Tuning a nanobody against an ArdC-like antirestriction protein

The starting design is a nanobody of 120 residues that sits against an ArdC-like antirestriction protein from Sphingomonadaceae, mainly through its CDR2 and CDR3 loops. The structures and binding effects described here all come from computation, and none is an experimental finding.

The target sequence, possibly one domain of the full protein: MLGIRRPFRGPDYHSLWATQRGADHRVGGSQAFYHTRDDYIQMPPFKVFHSADDYYATLAHEAVHLAGHESRLNRKTLISTSRADYARDELVAELGACFIGAIVGFKVEEREDHAAYLEHWLTALRNDKRAIFEAAREAQNAADYLLAMMLDQGG

The starting nanobody, numbered sequentially rather than by an antibody scheme: QVQLVESGGGLVQPGGSLRLSCAASGFTFGNVMMSWVRQAPGEGFEWVSSIVRGREFNDGDSAKGRFTTSRDDAKNTLYLQMSNLQPEDTGVYYCATDKFGLEISEFTSWGQGTQVTVSS

Backbone model:
Amino acid sequence: MLGIRRPFRGPDYHSLWATQRGADHRVGGSQAFYHTRDDYIQMPPFKVFHSADDYYATLAHEAVHLAGHESRLNRKTLISTSRADYARDELVAELGACFIGAIVGFKVEEREDHAAYLEHWLTALRNDKRAIFEAAREAQNAADYLLAMMLDQGG
Amino acid sequence: QVQLVESGGGLVQPGGSLRLSCAASGFTFGNVMMSWVRQAPGEGFEWVSSIVRGREFNDGDSAKGRFTTSRDDAKNTLYLQMSNLQPEDTGVYYCATDKFGLEISEFTSWGQGTQVTVSS
Repeated sequence: MLGIRRPFRGPDYHSLWATQRGADHRVGGSQAFYHTRDDYIQMPPFKVFHSADDYYATLAHEAVHLAGHESRLNRKTLISTSRADYARDELVAELGACFIGAIVGFKVEEREDHAAYLEHWLTALRNDKRAIFEAAREAQNAADYLLAMMLDQGG
Repeated sequence: QVQLVESGGGLVQPGGSLRLSCAASGFTFGNVMMSWVRQAPGEGFEWVSSIVRGREFNDGDSAKGRFTTSRDDAKNTLYLQMSNLQPEDTGVYYCATDKFGLEISEFTSWGQGTQVTVSS
């Protein structure tokens, strides 16, 4: 039993929110995002999401962006004004959310259009295998970083 | 259906400023990439900027540093603040989008355009 992760249930989002304790977080609006210049995450209210998994998959995506801040993992694609780097960092965030969801127990496919968005970002990189591999590596780094913070909070 | 309506264009002297608006209906901005594209007379389309999730991109914009893209989610409206305008900025400015596209050739929804003329 010890080797089996309990499925993520309900509002056990405290561990994910711990990644934002040194930065502003906001609840409001109709969109989730990480604001790169001001270093904060905004989430719509929990109740407007179709499911808890939808909410936490969305939060994990934005937390992967947050992990890339210069004071953390310092991922250059996070702050670039290039469309190619935007596609790379979005792929990092989608893959990172997948890695986190596999460990924490939420279903990333509950996010609206997850599969279509992933396909789009992979296509946008024009099958540049080096960029796709680097995005997967950065996604794993972000997931490890965020999960380490979650475990420290759960003590 | 998706509709995009630009406004705010006009005649301005070199060094002047304009703020263009693009009112969107038939969808919520959400995670959709919204773009500004311009076209000088007799020329092809030139990407000016894009914005998604509050993150601006301008890698095809020779006006880098003079233009700022923003959006107002409550009004479902995209903005382009242009400053220090020069004659080479003259053209028709369009807002455009595609749910997934990053290239002009992929944009499926376009506004009618608004004319910007920078002239003495």

CDR2 runs along the target's T77 to R83 stretch, pairing backbones with T81 and setting side chains against Y86. In CDR3, F100 rests on a target helix bearing A116, Y117 and H120, while L102 lies against the target's Y86 and W121. Salt bridges join the binder's R53 to the target's E62 and E90, its D59 to R83, and its K99 to D113. Each candidate is built on the best design so far, called the reference, and compared with it.

What does F100A, in CDR3, do? It is predicted to diminish binding. The phenylalanine covers the target's A116, Y117 and H120, and its backbone hydrogen-bonds to H120. With alanine, the nanobody has no reliable placement. A methyl group probably leaves too much of this helix uncovered, and the starting design remains the reference.

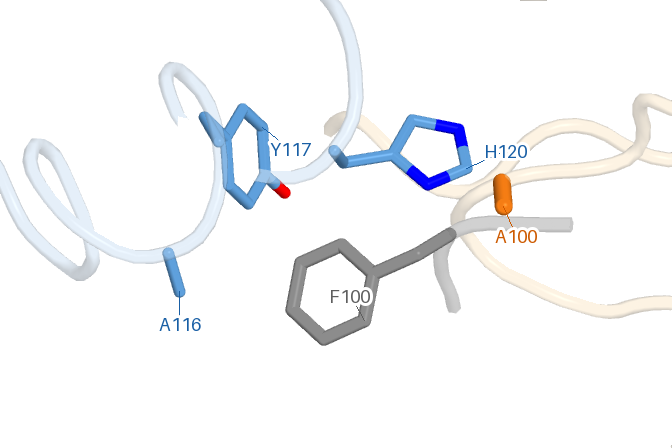
F100A laid onto the earlier pose beside target A116, Y117 and H120, with the old side chain gray, the new one orange and target residues blue. These views use one predicted model apiece and draw its polar contacts as dashes; the text goes by what most predictions agree on, which may be fewer bonds.

How does F57Y fare in CDR2? The prediction is a boost to binding, so this becomes the reference. Tyrosine lies against the target's T81 and Y86 just as phenylalanine does, and the added hydroxyl has no evident partner. Elsewhere, the binder's N31 gains a hydrogen bond to the backbone of target A32, and its R55 shifts from target T77 and L78 to I79. The benefit may come from that resettling, since the ring's own contacts do not explain it.

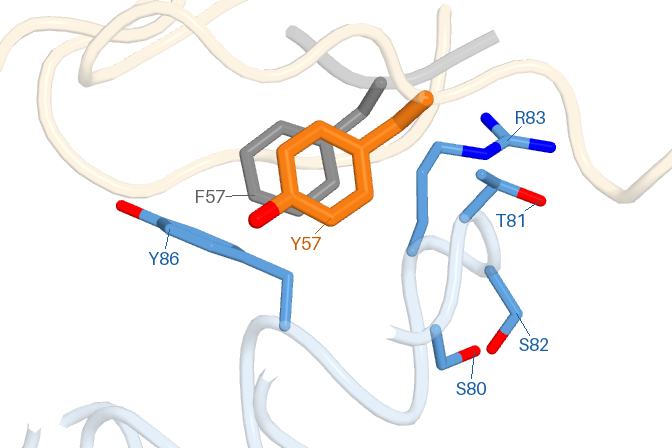
F57Y with target residues S80 to R83 and Y86.

What about K99R, in CDR3? Predicted binding is essentially unchanged. In the current reference the lysine only grazes the target's D113, whereas arginine forms a salt bridge with it. An exposed charge pair often gains little over contact with water, which may be the case here. Lysine stays.

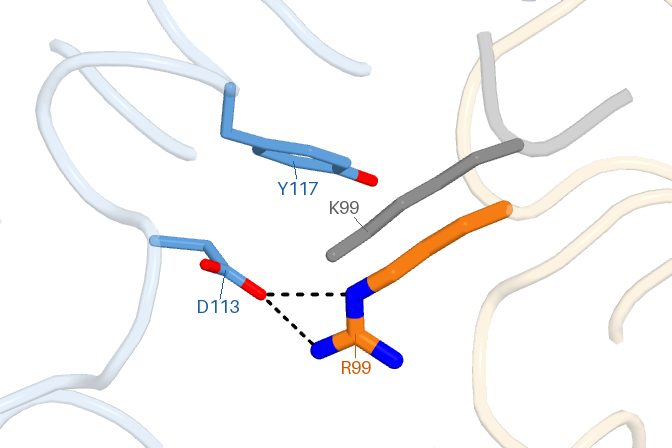
K99R with target D113 and Y117.

What happens with S50N, at the start of CDR2? It is predicted to diminish binding sharply and is set aside. The serine has no lasting contact with the target, yet with asparagine no dependable complex emerges. Lost contacts cannot account for this, though the larger side chain might crowd neighbors that do reach the target.

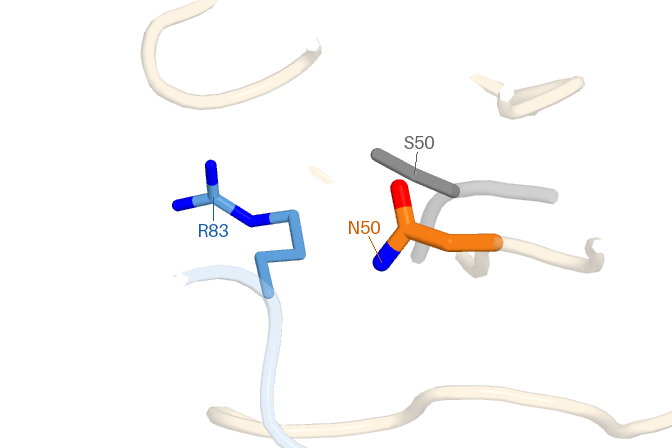
S50N with target R83.

And F100H, in CDR3? Binding is predicted to stay about level, so phenylalanine is kept. Histidine retains the contacts with the target's Y117 and H120, backbone hydrogen bond included, but gives up A116. The binder's N31 and R53 pick up contacts with target F33 and Y86, respectively. A smaller, more polar ring seems an adequate substitute on this helix.

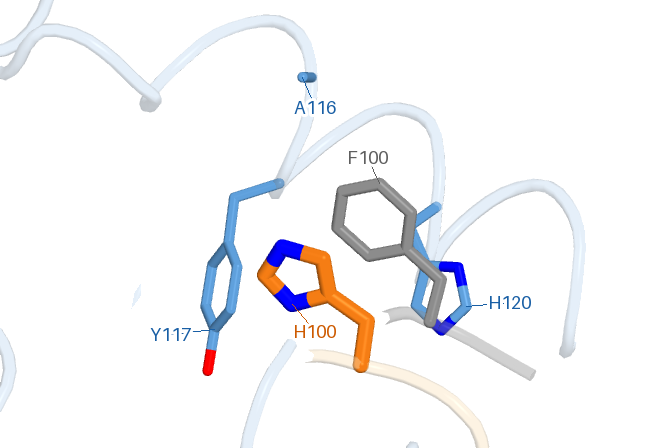
F100H with target A116, Y117 and H120.

How does F100W compare at the same position? It is predicted to boost binding and is carried forward. Tryptophan keeps everything phenylalanine has with the target's A116, Y117 and H120 and extends to D113. In CDR1, the backbones of T28 and N31 also gain hydrogen bonds to target Q31. Set beside alanine and histidine, this suggests that the helix suits a flat ring, and a broad double ring most of all.

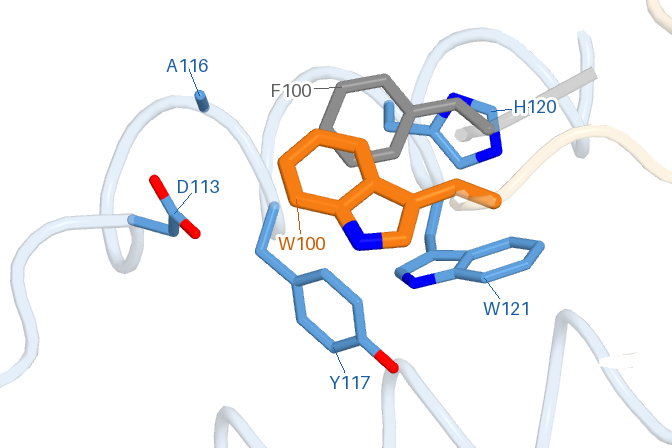
F100W with target D113, A116, Y117, H120 and W121.

What if CDR2 takes Y57T and D59L together? The pair is predicted to diminish binding greatly, and neither mutation is kept. In the reference, Y57 spans the target's T81, S82, R83 and Y86, while D59 bonds to the backbones of T81 and R83 and forms a salt bridge with R83. The candidate has no trustworthy pose. Threonine offers less surface and leucine cannot pair with a charge, so either could be responsible.

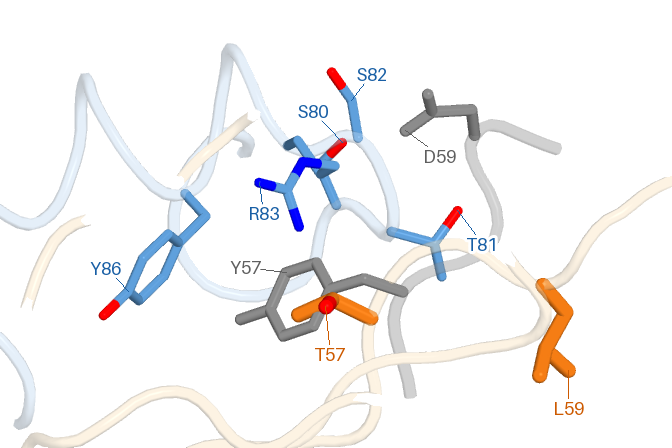
Y57T and D59L with target S80 to R83 and Y86.

What does R53V do in CDR2? A large drop in binding is predicted, and arginine stays. R53 lies against the target's F33 and Y34, pairs backbones with T36 and forms a salt bridge with E90. Valine keeps only F33. Other contacts slip too, including those of the binder's W100 with target D113 and L102 with target R83, although D59 gains target S82. A short, neutral side chain apparently cannot reach across both the aromatic and the acidic parts of this site.

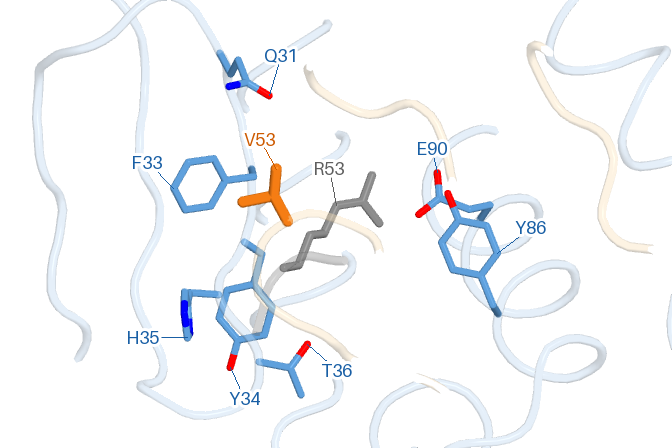
R53V with target Q31, F33 to T36, Y86 and E90.

How do the neighboring CDR2 mutations Y57F and N58Q fare? Together they are predicted to diminish binding severely, and both are dropped. The reference has Y57 against the target's T81 to R83 and Y86, and N58 paired backbone to backbone with T81, while the candidate finds no clear seat. Phenylalanine at 57 is compatible with the starting pose, which casts suspicion on the longer glutamine, but N58Q is never tested alone.

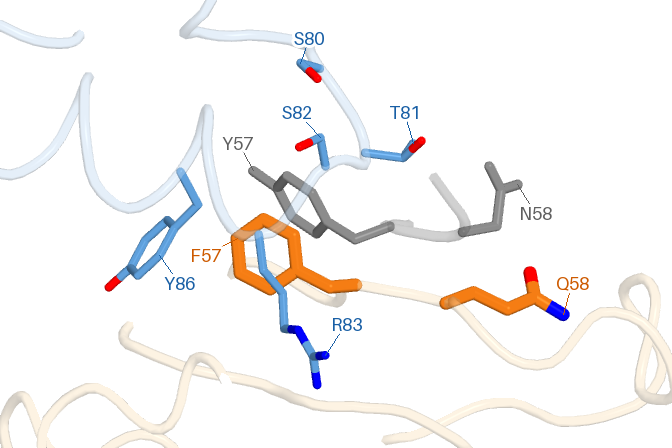
Y57F and N58Q with target S80 to R83 and Y86.

What comes of combining R53N and D59R in CDR2? Predicted binding falls steeply, leaving the reference as it is. Asparagine removes the charge that pairs with the target's E90, and arginine at 59 puts a positive charge where aspartate pairs with the target's R83. No convincing arrangement of the complex remains. Both changes look electrostatically unfavorable, though their shares cannot be separated.

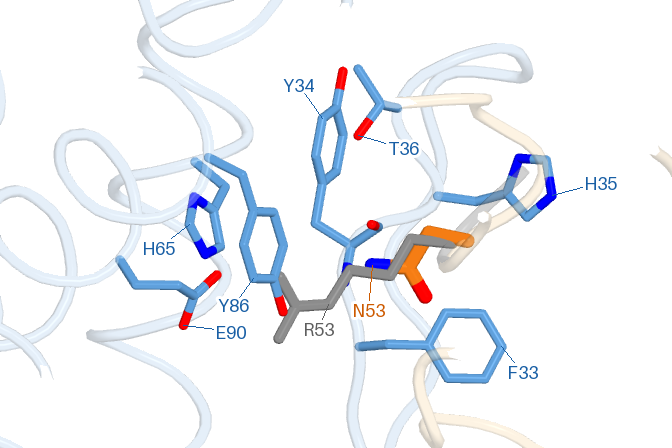
R53N laid onto the earlier pose, with target residues including F33, Y34, T36 and E90.

What about Y57R in CDR2 alongside G101D in CDR3? This candidate is predicted to diminish binding by a wide margin and goes no further. Y57 normally rests against the target's R83 and Y86, and G101 just brushes its H120. After the mutations, the nanobody's position is uncertain. Arginine could be repelled by R83, or aspartate could strain a loop shaped around glycine.

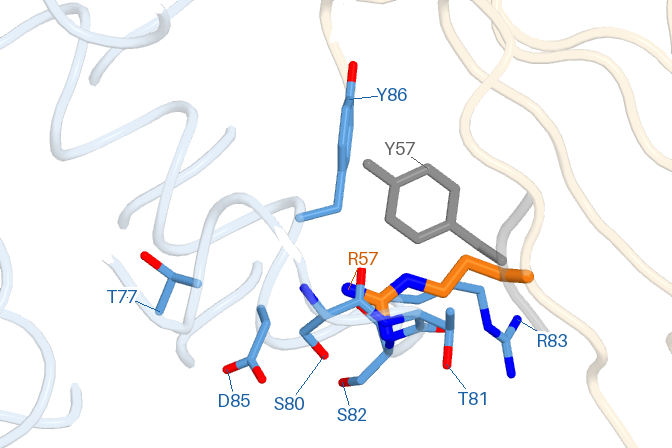
Y57R laid onto the earlier pose, with target residues including T81, R83, D85 and Y86.

What does Y57N do by itself? It is predicted to diminish binding heavily, so tyrosine remains. The ring's contacts with the target's T81, S82, R83 and Y86 give way to a complex with no settled orientation. As a lone mutation, this speaks directly to position 57, where a small polar amide probably supplies too little nonpolar surface.

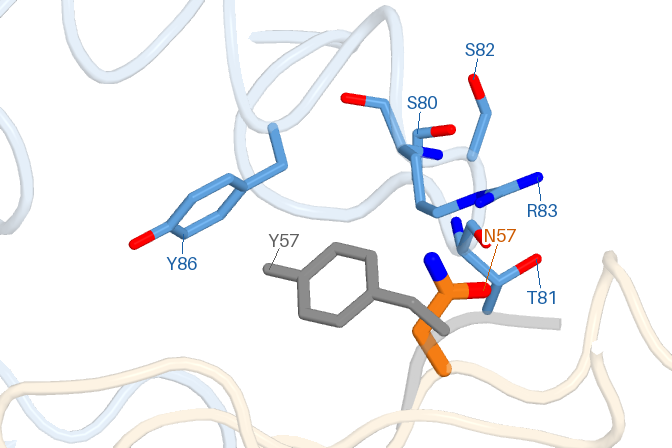
Y57N laid onto the earlier pose, with target S80 to R83 and Y86.

How does CDR2 respond to R55G? The expected loss of binding is large, and the mutation is discarded. R55 touches the target's T36 and I79 and hydrogen-bonds to the backbone at L78 and I79. Arginine is well suited to reaching exposed backbone carbonyls. Glycine has no side chain to do so and may also loosen the loop, which would fit the lack of a credible pose.

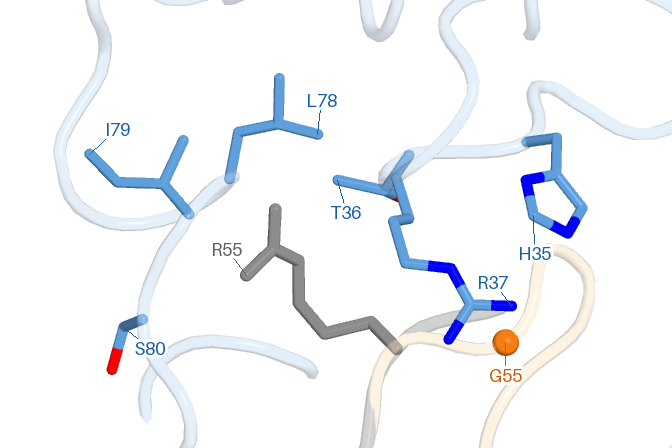
R55G laid onto the earlier pose, with target residues including T36, L78, I79 and S80.

What happens when V32Y in CDR1 joins Y57L in CDR2? The combination is predicted to boost binding and becomes the reference. The binder's V32 skims target Q31, and its replacement makes no consistent target contact. L57 keeps the target's T81, R83 and Y86 and lets go of S82, so this position does not seem to require a ring.

Around them, the binder's R55 trades its hydrogen bond to target I79 for bonds to the T77 and S80 backbones and comes to rest against Y86. The binder's T28 and N31 lose their backbone bonds to target Q31. The gain could stem from leucine's fit, from Y32 reshaping the loops, or from both.

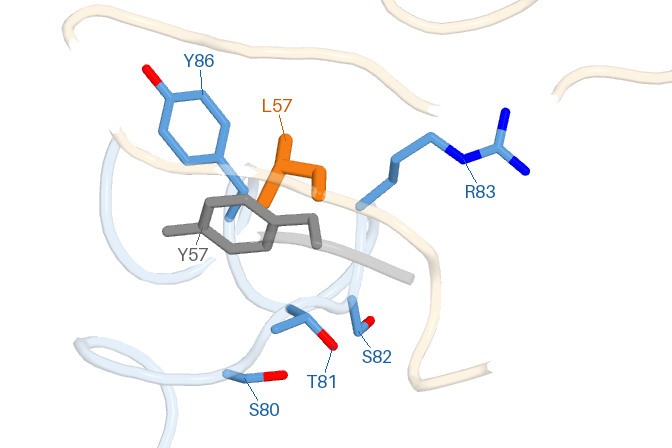
Y57L with target S80 to R83 and Y86.

What does W100F do in this new setting? Restoring phenylalanine is predicted to diminish binding, so tryptophan stays. F100 touches the same target residues, D113, A116, Y117 and H120, and keeps the backbone hydrogen bond. The nearby L102, however, loses the target's W121. Tryptophan's advantage thus appears in two backgrounds, perhaps because it covers more surface and helps hold CDR3 in place.

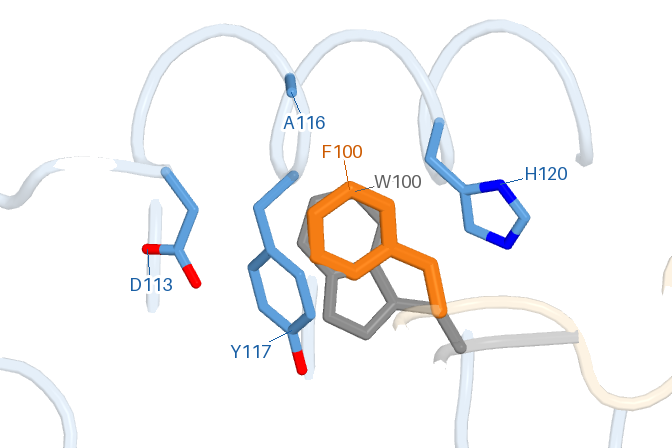
W100F with target D113, A116, Y117 and H120.

And G101Q, next door in CDR3? It is predicted to diminish binding dramatically, and glycine is retained. Both residues make only glancing contact with the target's H120, and the binder's L102 again loses target W121. That seems little to explain so large an effect. Glycine may permit a backbone turn that seats W100 and L102 together, which would also fit the result of the candidate containing G101D.

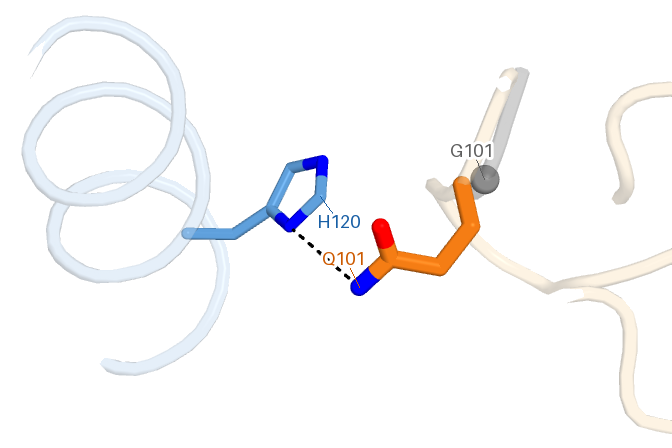
G101Q with target H120.

The best design overall carries V32Y, F57L and F100W relative to the start. Its modelled interface is confident, and it is predicted to bind far better than the starting nanobody.

Its sequence: QVQLVESGGGLVQPGGSLRLSCAASGFTFGNYMMSWVRQAPGEGFEWVSSIVRGRELNDGDSAKGRFTTSRDDAKNTLYLQMSNLQPEDTGVYYCATDKWGLEISEFTSWGQGTQVTVSS

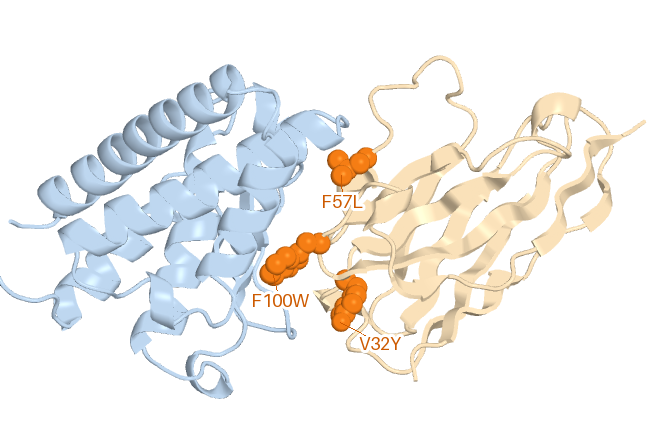
The whole final complex, with the target pale blue, the binder pale orange and the side chains that differ from the start as orange spheres.

The predictions favor a binder that holds two neighboring surfaces of this target. On the helix bearing A116, Y117 and H120, they favor a broad aromatic at binder position 100, with tryptophan the best tried, followed by G101 and an L102 that reaches the target's Y86 and W121. Lysine and arginine do about equally well at 99, opposite target D113.

Along the target's T77 to Y86 stretch, they favor a sizeable, mostly nonpolar side chain at binder position 57, either tyrosine or, together with Y32, leucine. Arginine is preferred at 55 to bond with the target backbone, and at 53 beside target F33, although its salt bridge to E90 is absent from the final model. N58 and D59 pair with target T81, and the binder's D59 and E103 offer negative charge to R83. Both N58 and D59 look worth keeping, though they are changed only in combinations. The changes to avoid are shrinking positions 53 and 55, putting a small polar residue at 57, stripping the ring from 100, and adding bulk at S50 or G101.